Client: The target is a nuclear transport factor 2 family protein from Bacteroidota.

Target sequence: MARSRKWVLALALLPFLWVSCTSSMNKNKIKNNQIMEVSQQEKQGILHAIDLYVEGGRKASGRIAAEAFSPTATMSWTEDGKLKSVPIQALFDGFDTWQPMEASYELTTLDVAEDVAIVRIESQFGPSKFADMFTLVKDGDLWKIVSKVYHVKK

Starting minibinder: SEEALDDLEDFYLSQIRKLKDNLKQAGAALKAASALLSKADEEGKEEIRAYMEYVEDWAKNLKIMLKNTKEKYEKFLRRRAQ

Computed backbone of the complex, before any changes:
Amino acid sequence: MARSRKWVLALALLPFLWVSCTSSMNKNKIKNNQIMEVSQQEKQGILHAIDLYVEGGRKASGRIAAEAFSPTATMSWTEDGKLKSVPIQALFDGFDTWQPMEASYELTTLDVAEDVAIVRIESQFGPSKFADMFTLVKDGDLWKIVSKVYHVKK
Amino acid sequence: SEEALDDLEDFYLSQIRKLKDNLKQAGAALKAASALLSKADEEGKEEIRAYMEYVEDWAKNLKIMLKNTKEKYEKFLRRRAQ
């Protein structure tokens, strides 16, 4: 009836077990803060952009991810204590080198001020985990990401 | 600019490094799982074998991604040299 907890716990210490279990058990969580009291449509539009970014990685498609970003957006990180920044096209080109994979995220922060917003997520693409922060601007009826900053987790 | 190209080169190198690290972790996970397999009861063996197959599939995908990323990087270097 029940699986042995001994072997489940032992496997959980291995670097790839959580990828499988997390993907099958993870749901895109929205923190229970004031999302429902701010325009539901605006928050859904913001999260749609995030969903497109994650779907781009899941399907190994820069074209899908590109729908979420301003063409002039940037991606930045730190490398050995130094700021690095590239045009967002590098992300799309990178996704085009991938293979389809399980991908998920957990929303930690969403804050909107009229037609600008910030989003923070914890994301996972296959075995790789990231801390991501996004800034967004509403462009007509669509929210677009204008900046992505990230940290590659161990 | 040279700074922008340096950053783009570093982006390719960081992707390659992460893929290599993931492959190293996959190898370590398979070795550790194999050691657990020898100690497991039959139910545990079934779970451990399923995990190892999953990790082996990931290692295959990581090798493909690494090959593709290295090819993009070499193409970038040739264009930069022109």

Consultant: All structures and binding effects here are inferred by computation, not observed.

Client: What does mutating the binder's aspartate 7 to histidine do?

Consultant: Computed binding goes down sharply. In the first helix, Asp7 forms a salt bridge with target Lys84 and a hydrogen bond to the backbone of target Ser85. The mutant cannot be placed with confidence, perhaps because histidine lacks the compact, negatively charged group suited to those partners.

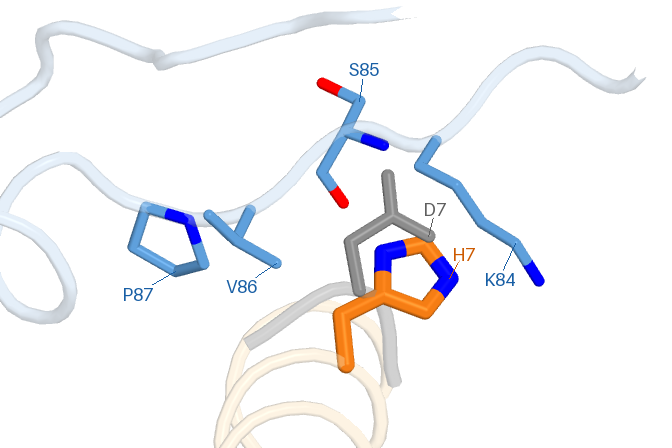
Aspartate 7 to histidine near target Lys84 and Ser85, with the old side chain gray, the new one orange and target residues blue. Throughout, dashed lines are the polar contacts of just the one model drawn; some don't hold up in repeat predictions, and the text doesn't count them.

Client: What about alanine 29 to arginine with glutamate 47 to aspartate?

Consultant: The calculation strongly disfavors the pair. Ala29, in the first helix, rests against target Pro15, while Glu47, in the second, only grazes target Trp7, Val8 and Leu11. No reliable arrangement emerges. A long, charged arginine may fit poorly beside the proline, but either mutation could be responsible.

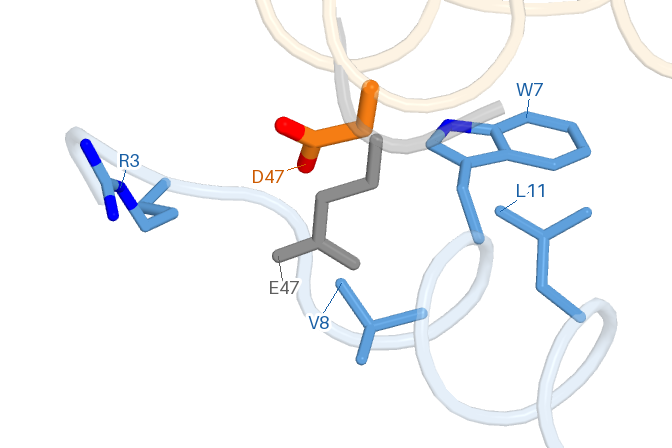
Glutamate 47 to aspartate, with target Arg3, Trp7, Val8 and Leu11.

Client: And methionine 65 to arginine plus threonine 69 to tyrosine?

Consultant: This mutant is predicted to bind far worse, with no dependable placement. In the second helix, Met65 lies against target Trp98, Gln99 and Met101, and Thr69 hydrogen-bonds to target Thr97. Both the charge in a largely nonpolar patch and the bulky ring could do harm.

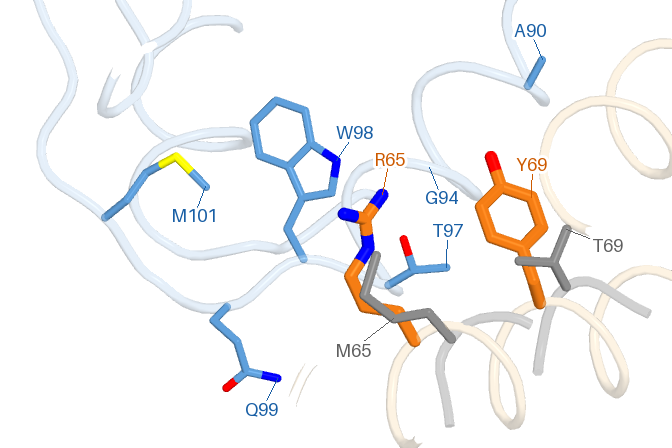
Methionine 65 to arginine and threonine 69 to tyrosine, with target Thr97, Trp98, Gln99 and Met101.

Client: How does aspartate 10 to glutamate fare with serine 14 to leucine?

Consultant: It underperforms badly in silico. In the first helix, Asp10 makes a salt bridge with target Lys84, and Ser14 brushes target Glu79. Glutamate keeps the charge but reaches farther, and leucine brings a greasy group near an acid. With the mutant's placement uncertain, neither can be singled out.

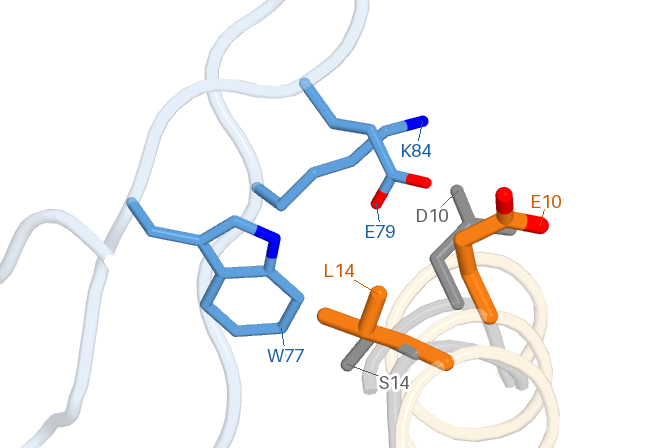
Aspartate 10 to glutamate and serine 14 to leucine, with target Trp77, Glu79 and Lys84.

Client: What happens with isoleucine 64 to glutamine?

Consultant: It is computed to be highly unfavorable. Both side chains lean on target Gln99 from the second helix, and binder Asn68 even gains a hydrogen bond to the backbone of target Thr97. The contacts do not explain the drop.

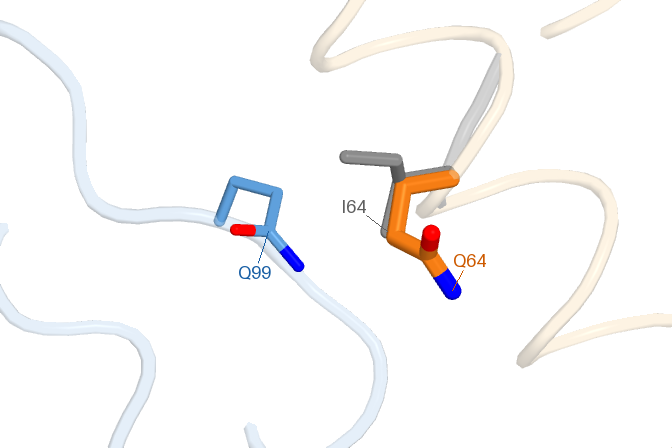
Isoleucine 64 to glutamine beside target Gln99.

Client: And leucine 62 to glutamine?

Consultant: Computed binding falls steeply. Leu62, in the second helix, sits against target Phe16, whereas the mutant finds no trustworthy position. A polar amide is probably a poor substitute for hydrocarbon beside that ring.

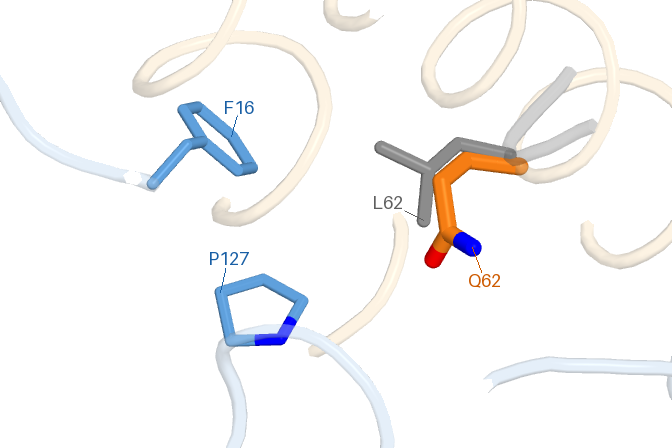
Leucine 62 to glutamine, with target Phe16 and Pro127.

Client: What about lysine 18 to tryptophan?

Consultant: The calculation favors it, and it becomes the running best. Lys18, in the first helix, touches target Ser128 and Val152 and hydrogen-bonds to the backbone of target Lys153. The tryptophan instead meets target Trp98, Ser128 and Phe130, with a hydrogen bond to the serine. Its broad ring plausibly suits these aromatic neighbors. Binder Ala29 also gains contact with target Phe16.

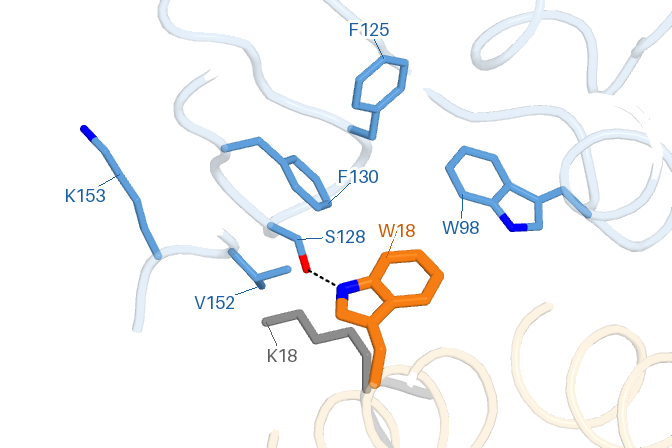
Lysine 18 to tryptophan, with target Trp98, Ser128, Phe130, Val152 and Lys153.

Client: On that background, what does alanine 26 to tryptophan do?

Consultant: It is predicted to bind much worse. This first-helix position keeps target Phe16 and now reaches target Pro127. However, binder Trp18 loses target Phe130, binder Ile48 loses target Trp7, and binder Val55 loses target Phe16. The extra bulk seems to disturb the surrounding fit.

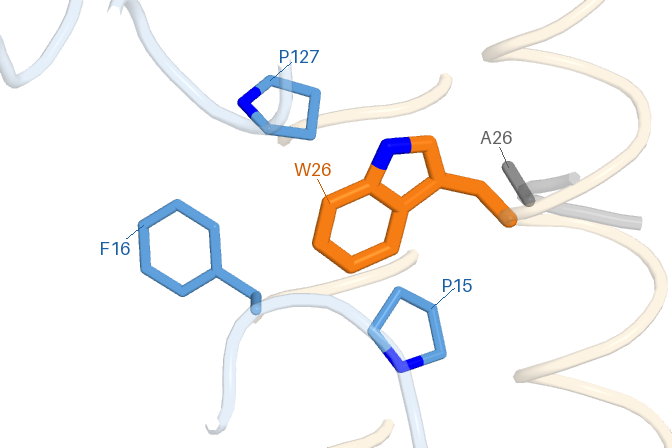
Alanine 26 to tryptophan, with target Pro15, Phe16 and Pro127.

Client: How about aspartate 7 to leucine with asparagine 61 to aspartate?

Consultant: The pair is heavily disfavored by the calculation, and no credible complex results. Leucine cannot make Asp7's side-chain hydrogen bond to the backbone of target Ser85. The other mutation puts a charge where Asn61, in the second helix, meets target Gln99. Either could contribute.

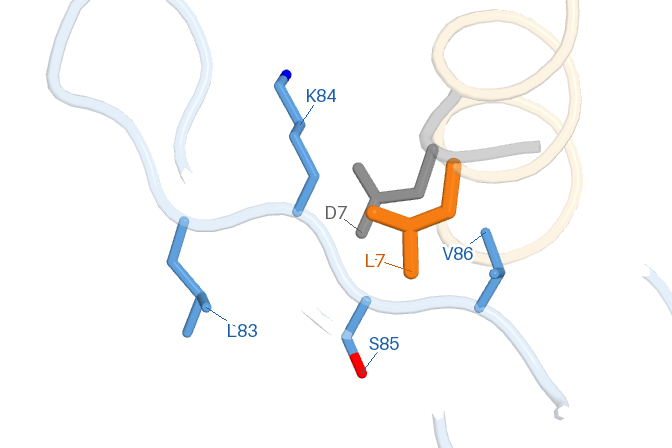
Aspartate 7 to leucine, with the mutant laid onto the earlier design's pose near target Lys84, Ser85 and Val86.

Client: And arginine 17 to glutamine with isoleucine 64 to leucine?

Consultant: Computed binding goes down. Neutralizing position 17 in the first helix removes a salt bridge to target Glu79, while Leu64 still touches target Gln99. Binder Asp10 also stops resting against target Lys84. The missing charge pair is a plausible cause, though it is not isolated.

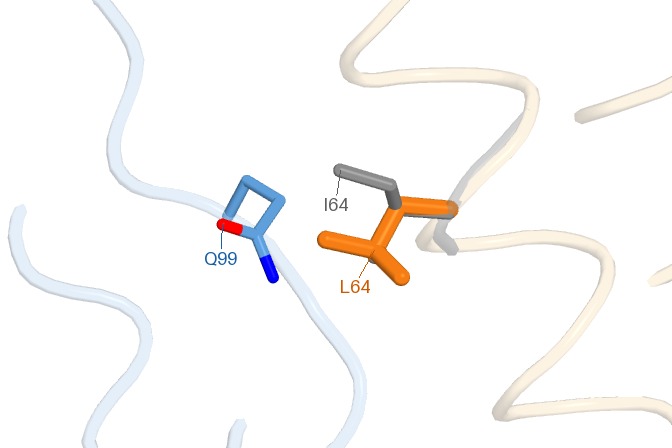
Isoleucine 64 to leucine beside target Gln99.

Client: What of alanine 40 to lysine with valine 55 to isoleucine?

Consultant: Computed binding is about level, so the running best stays. Position 40, in the loop, lets go of target Trp7, and position 55, in the second helix, leaves target Phe16. The binder settles differently, with its Ala26 and Ala29 also losing target Phe16. The contacts do not show why this costs so little.

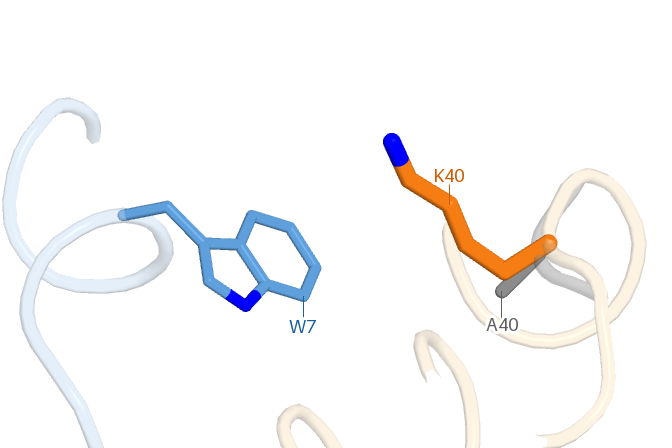
Alanine 40 to lysine beside target Trp7.

Client: What does glutamate 47 to glutamine do?

Consultant: It is computed to be roughly neutral and is not kept. In the running best, Glu47 forms a salt bridge with target Arg3, while glutamine only skims that stretch of target helix. The charge pair appears dispensable.

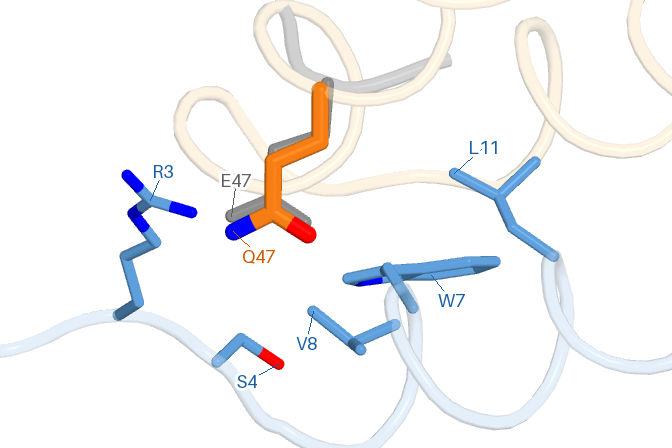
Glutamate 47 to glutamine, with target Arg3, Ser4, Trp7, Val8 and Leu11.

Client: And glutamate 47 to alanine with asparagine 61 to tyrosine?

Consultant: This mutant underperforms in silico by a wide margin. Alanine gives up the bridge to target Arg3. Tyrosine keeps target Gln99, adds target Met101 and hydrogen-bonds to the backbone of target Pro100, but binder Trp18 loses its hydrogen bond to target Ser128. Since the bridge seems expendable, suspicion leans toward the tyrosine, though alanine is untested alone.

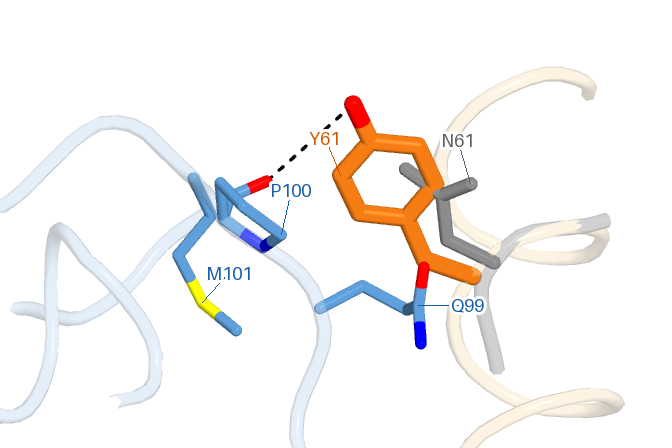
Asparagine 61 to tyrosine, with target Gln99, Pro100 and Met101.

Client: What about alanine 26 to valine?

Consultant: It is predicted to bind worse. Valine touches target Phe16 just as alanine does, so the contacts give no clear reason. Together with the tryptophan result, it suggests that space here is tight.

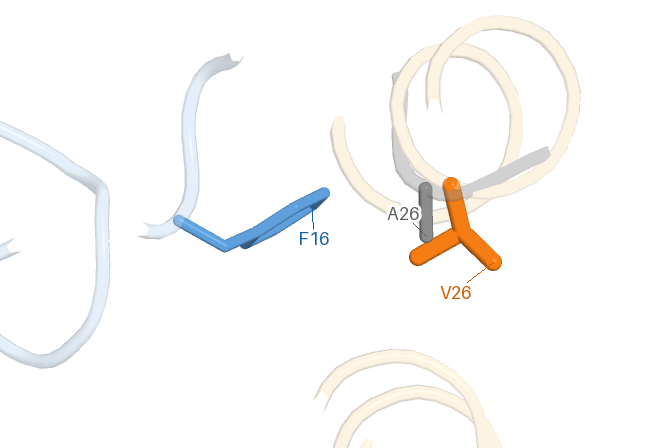
Alanine 26 to valine beside target Phe16.

Client: How does glutamine 15 to asparagine do with tyrosine 54 to lysine?

Consultant: It outperforms the running best in silico and replaces it. Position 15, in the first helix, loses a faint touch on target Trp98. Position 54, in the second, trades target Phe16 for target Trp18, whose ring may suit lysine's long chain. Binder Val55 also reaches that ring, binder Gln25 meets target Phe16, and binder Ser14 hydrogen-bonds to target Glu79. Meanwhile, the binder's own Trp18 loses target Trp98, and it and binder Asn22 lose their hydrogen bonds to target Ser128. The credit belongs to the pair.

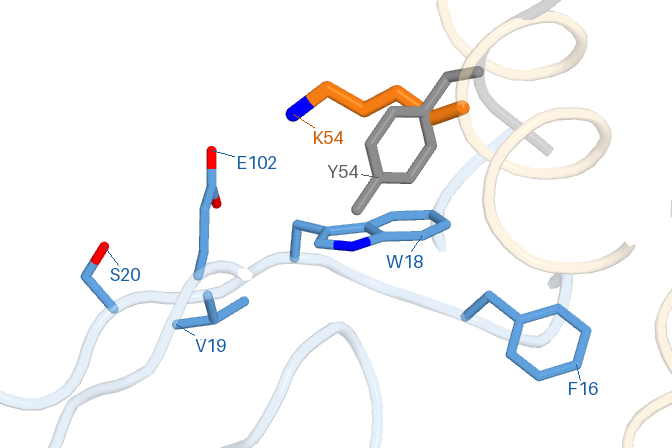
Tyrosine 54 to lysine, with target Phe16, Trp18 and Val19.

Client: From there, what does asparagine 61 to aspartate do alone?

Consultant: It is computed to be unfavorable. The contact with target Gln99 persists, but binder Leu36 and Ile48 lose target Trp7, and binder Val55 loses target Trp18. The shape is nearly unchanged, so the charge may be responsible for these distant losses.

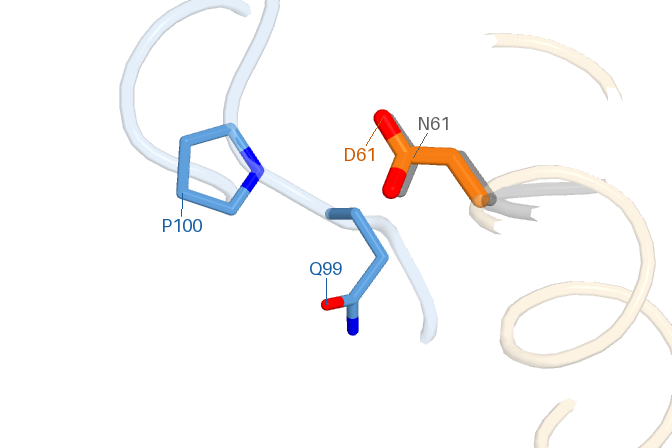
Asparagine 61 to aspartate, with target Gln99 and Pro100.

Client: And glutamine 25 to glutamate with threonine 69 to alanine?

Consultant: The calculation disfavors them. Position 25, in the first helix, stays against target Phe16, but alanine cannot hydrogen-bond to target Thr97. Binder Lys54 and Val55 lose target Trp18. Binder Asp7 regains a salt bridge to target Lys84, which apparently does not compensate.

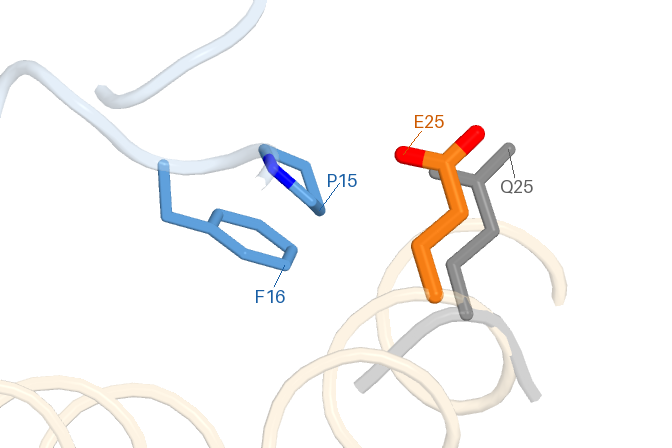
Glutamine 25 to glutamate, with target Pro15 and Phe16.

Client: What about aspartate 7 to asparagine with tyrosine 51 to phenylalanine?

Consultant: Computed binding drops. Asn7 keeps the backbone hydrogen bond to target Ser85 but leaves target Lys84. In the second helix, Phe51 retains target Leu11 and Leu14 and adds target Phe16, but lacks the hydroxyl that bonds to the backbone of target Pro15. Binder Lys54 also moves from target Trp18 to target Val19. Either small chemical change could matter.

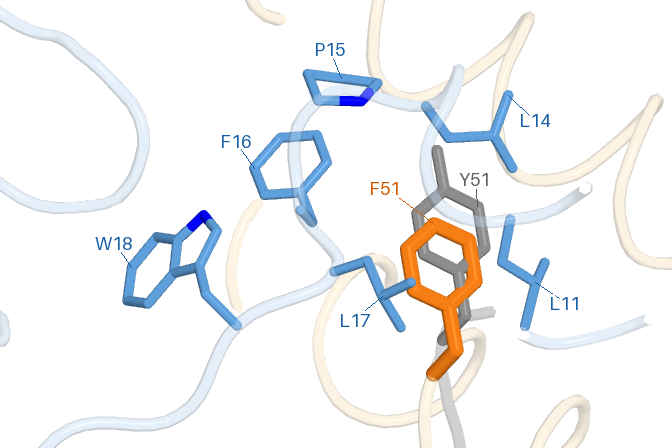
Tyrosine 51 to phenylalanine, with target Leu11, Leu14, Pro15 and Phe16.

Client: And glutamine 25 to glutamate alone?

Consultant: It is predicted to bind worse, so this mutation is costly even with Thr69 intact. Here glutamate loses hold of target Phe16. As in the paired mutant, binder Lys54 and Val55 leave target Trp18 while binder Trp18 returns to target Trp98 and Ser128. The added charge seems to favor that alternative fit.

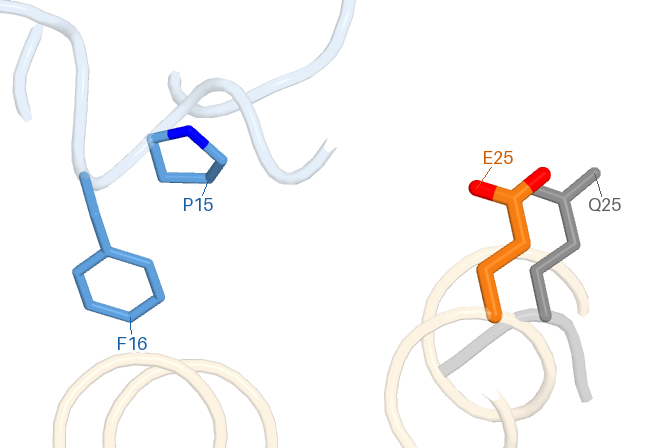
Glutamine 25 to glutamate, with target Pro15 and Phe16.

Client: Which design is best overall?

Consultant: The one carrying lysine 18 to tryptophan, glutamine 15 to asparagine and tyrosine 54 to lysine. It is predicted to bind far better than the start, with a confidently modelled interface.

Final sequence: SEEALDDLEDFYLSNIRWLKDNLKQAGAALKAASALLSKADEEGKEEIRAYMEKVEDWAKNLKIMLKNTKEKYEKFLRRRAQ

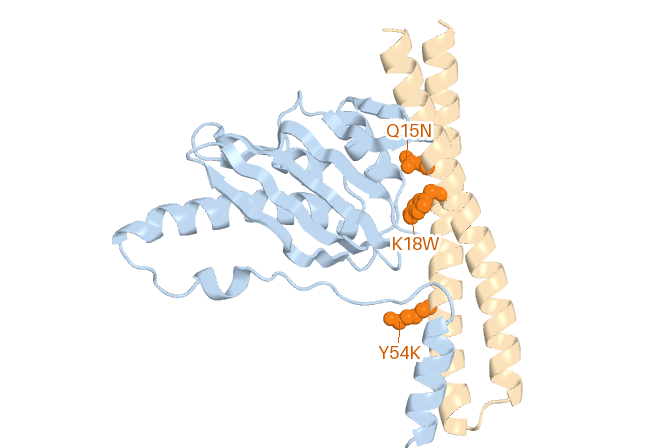
The whole final complex, with the target pale blue, the binder pale orange and side chains that differ from the start as orange spheres.

Client: What does this target want from a binder?

Consultant: The predictions favor broad nonpolar coverage with well-placed polar groups. In the first helix, that means aspartates at 7 and 10 by target Lys84, tryptophan at 18 by target Ser128, and neutral Gln25 and small Ala26 against target Phe16. Binder Phe11, never varied, covers target Met75, Trp77 and Ala90.

In the second helix, they favor Tyr51 by target Leu11 and Leu14, and Lys54, introduced with Asn15, joining Val55 and Trp58 against target Trp18. They also favor neutral Asn61 and nonpolar Leu62, Ile64 and Met65, with Thr69 hydrogen-bonding to target Thr97, although Tyr51, Met65 and Thr69 change only in paired mutants. Position 47 can do without its charge.

They disfavor histidine at 7, added bulk at 26, negative charge at 25 or 61, and glutamine at 62 or 64. A new local contact alone is a poor guide, since several mutants gain one while computed binding falls.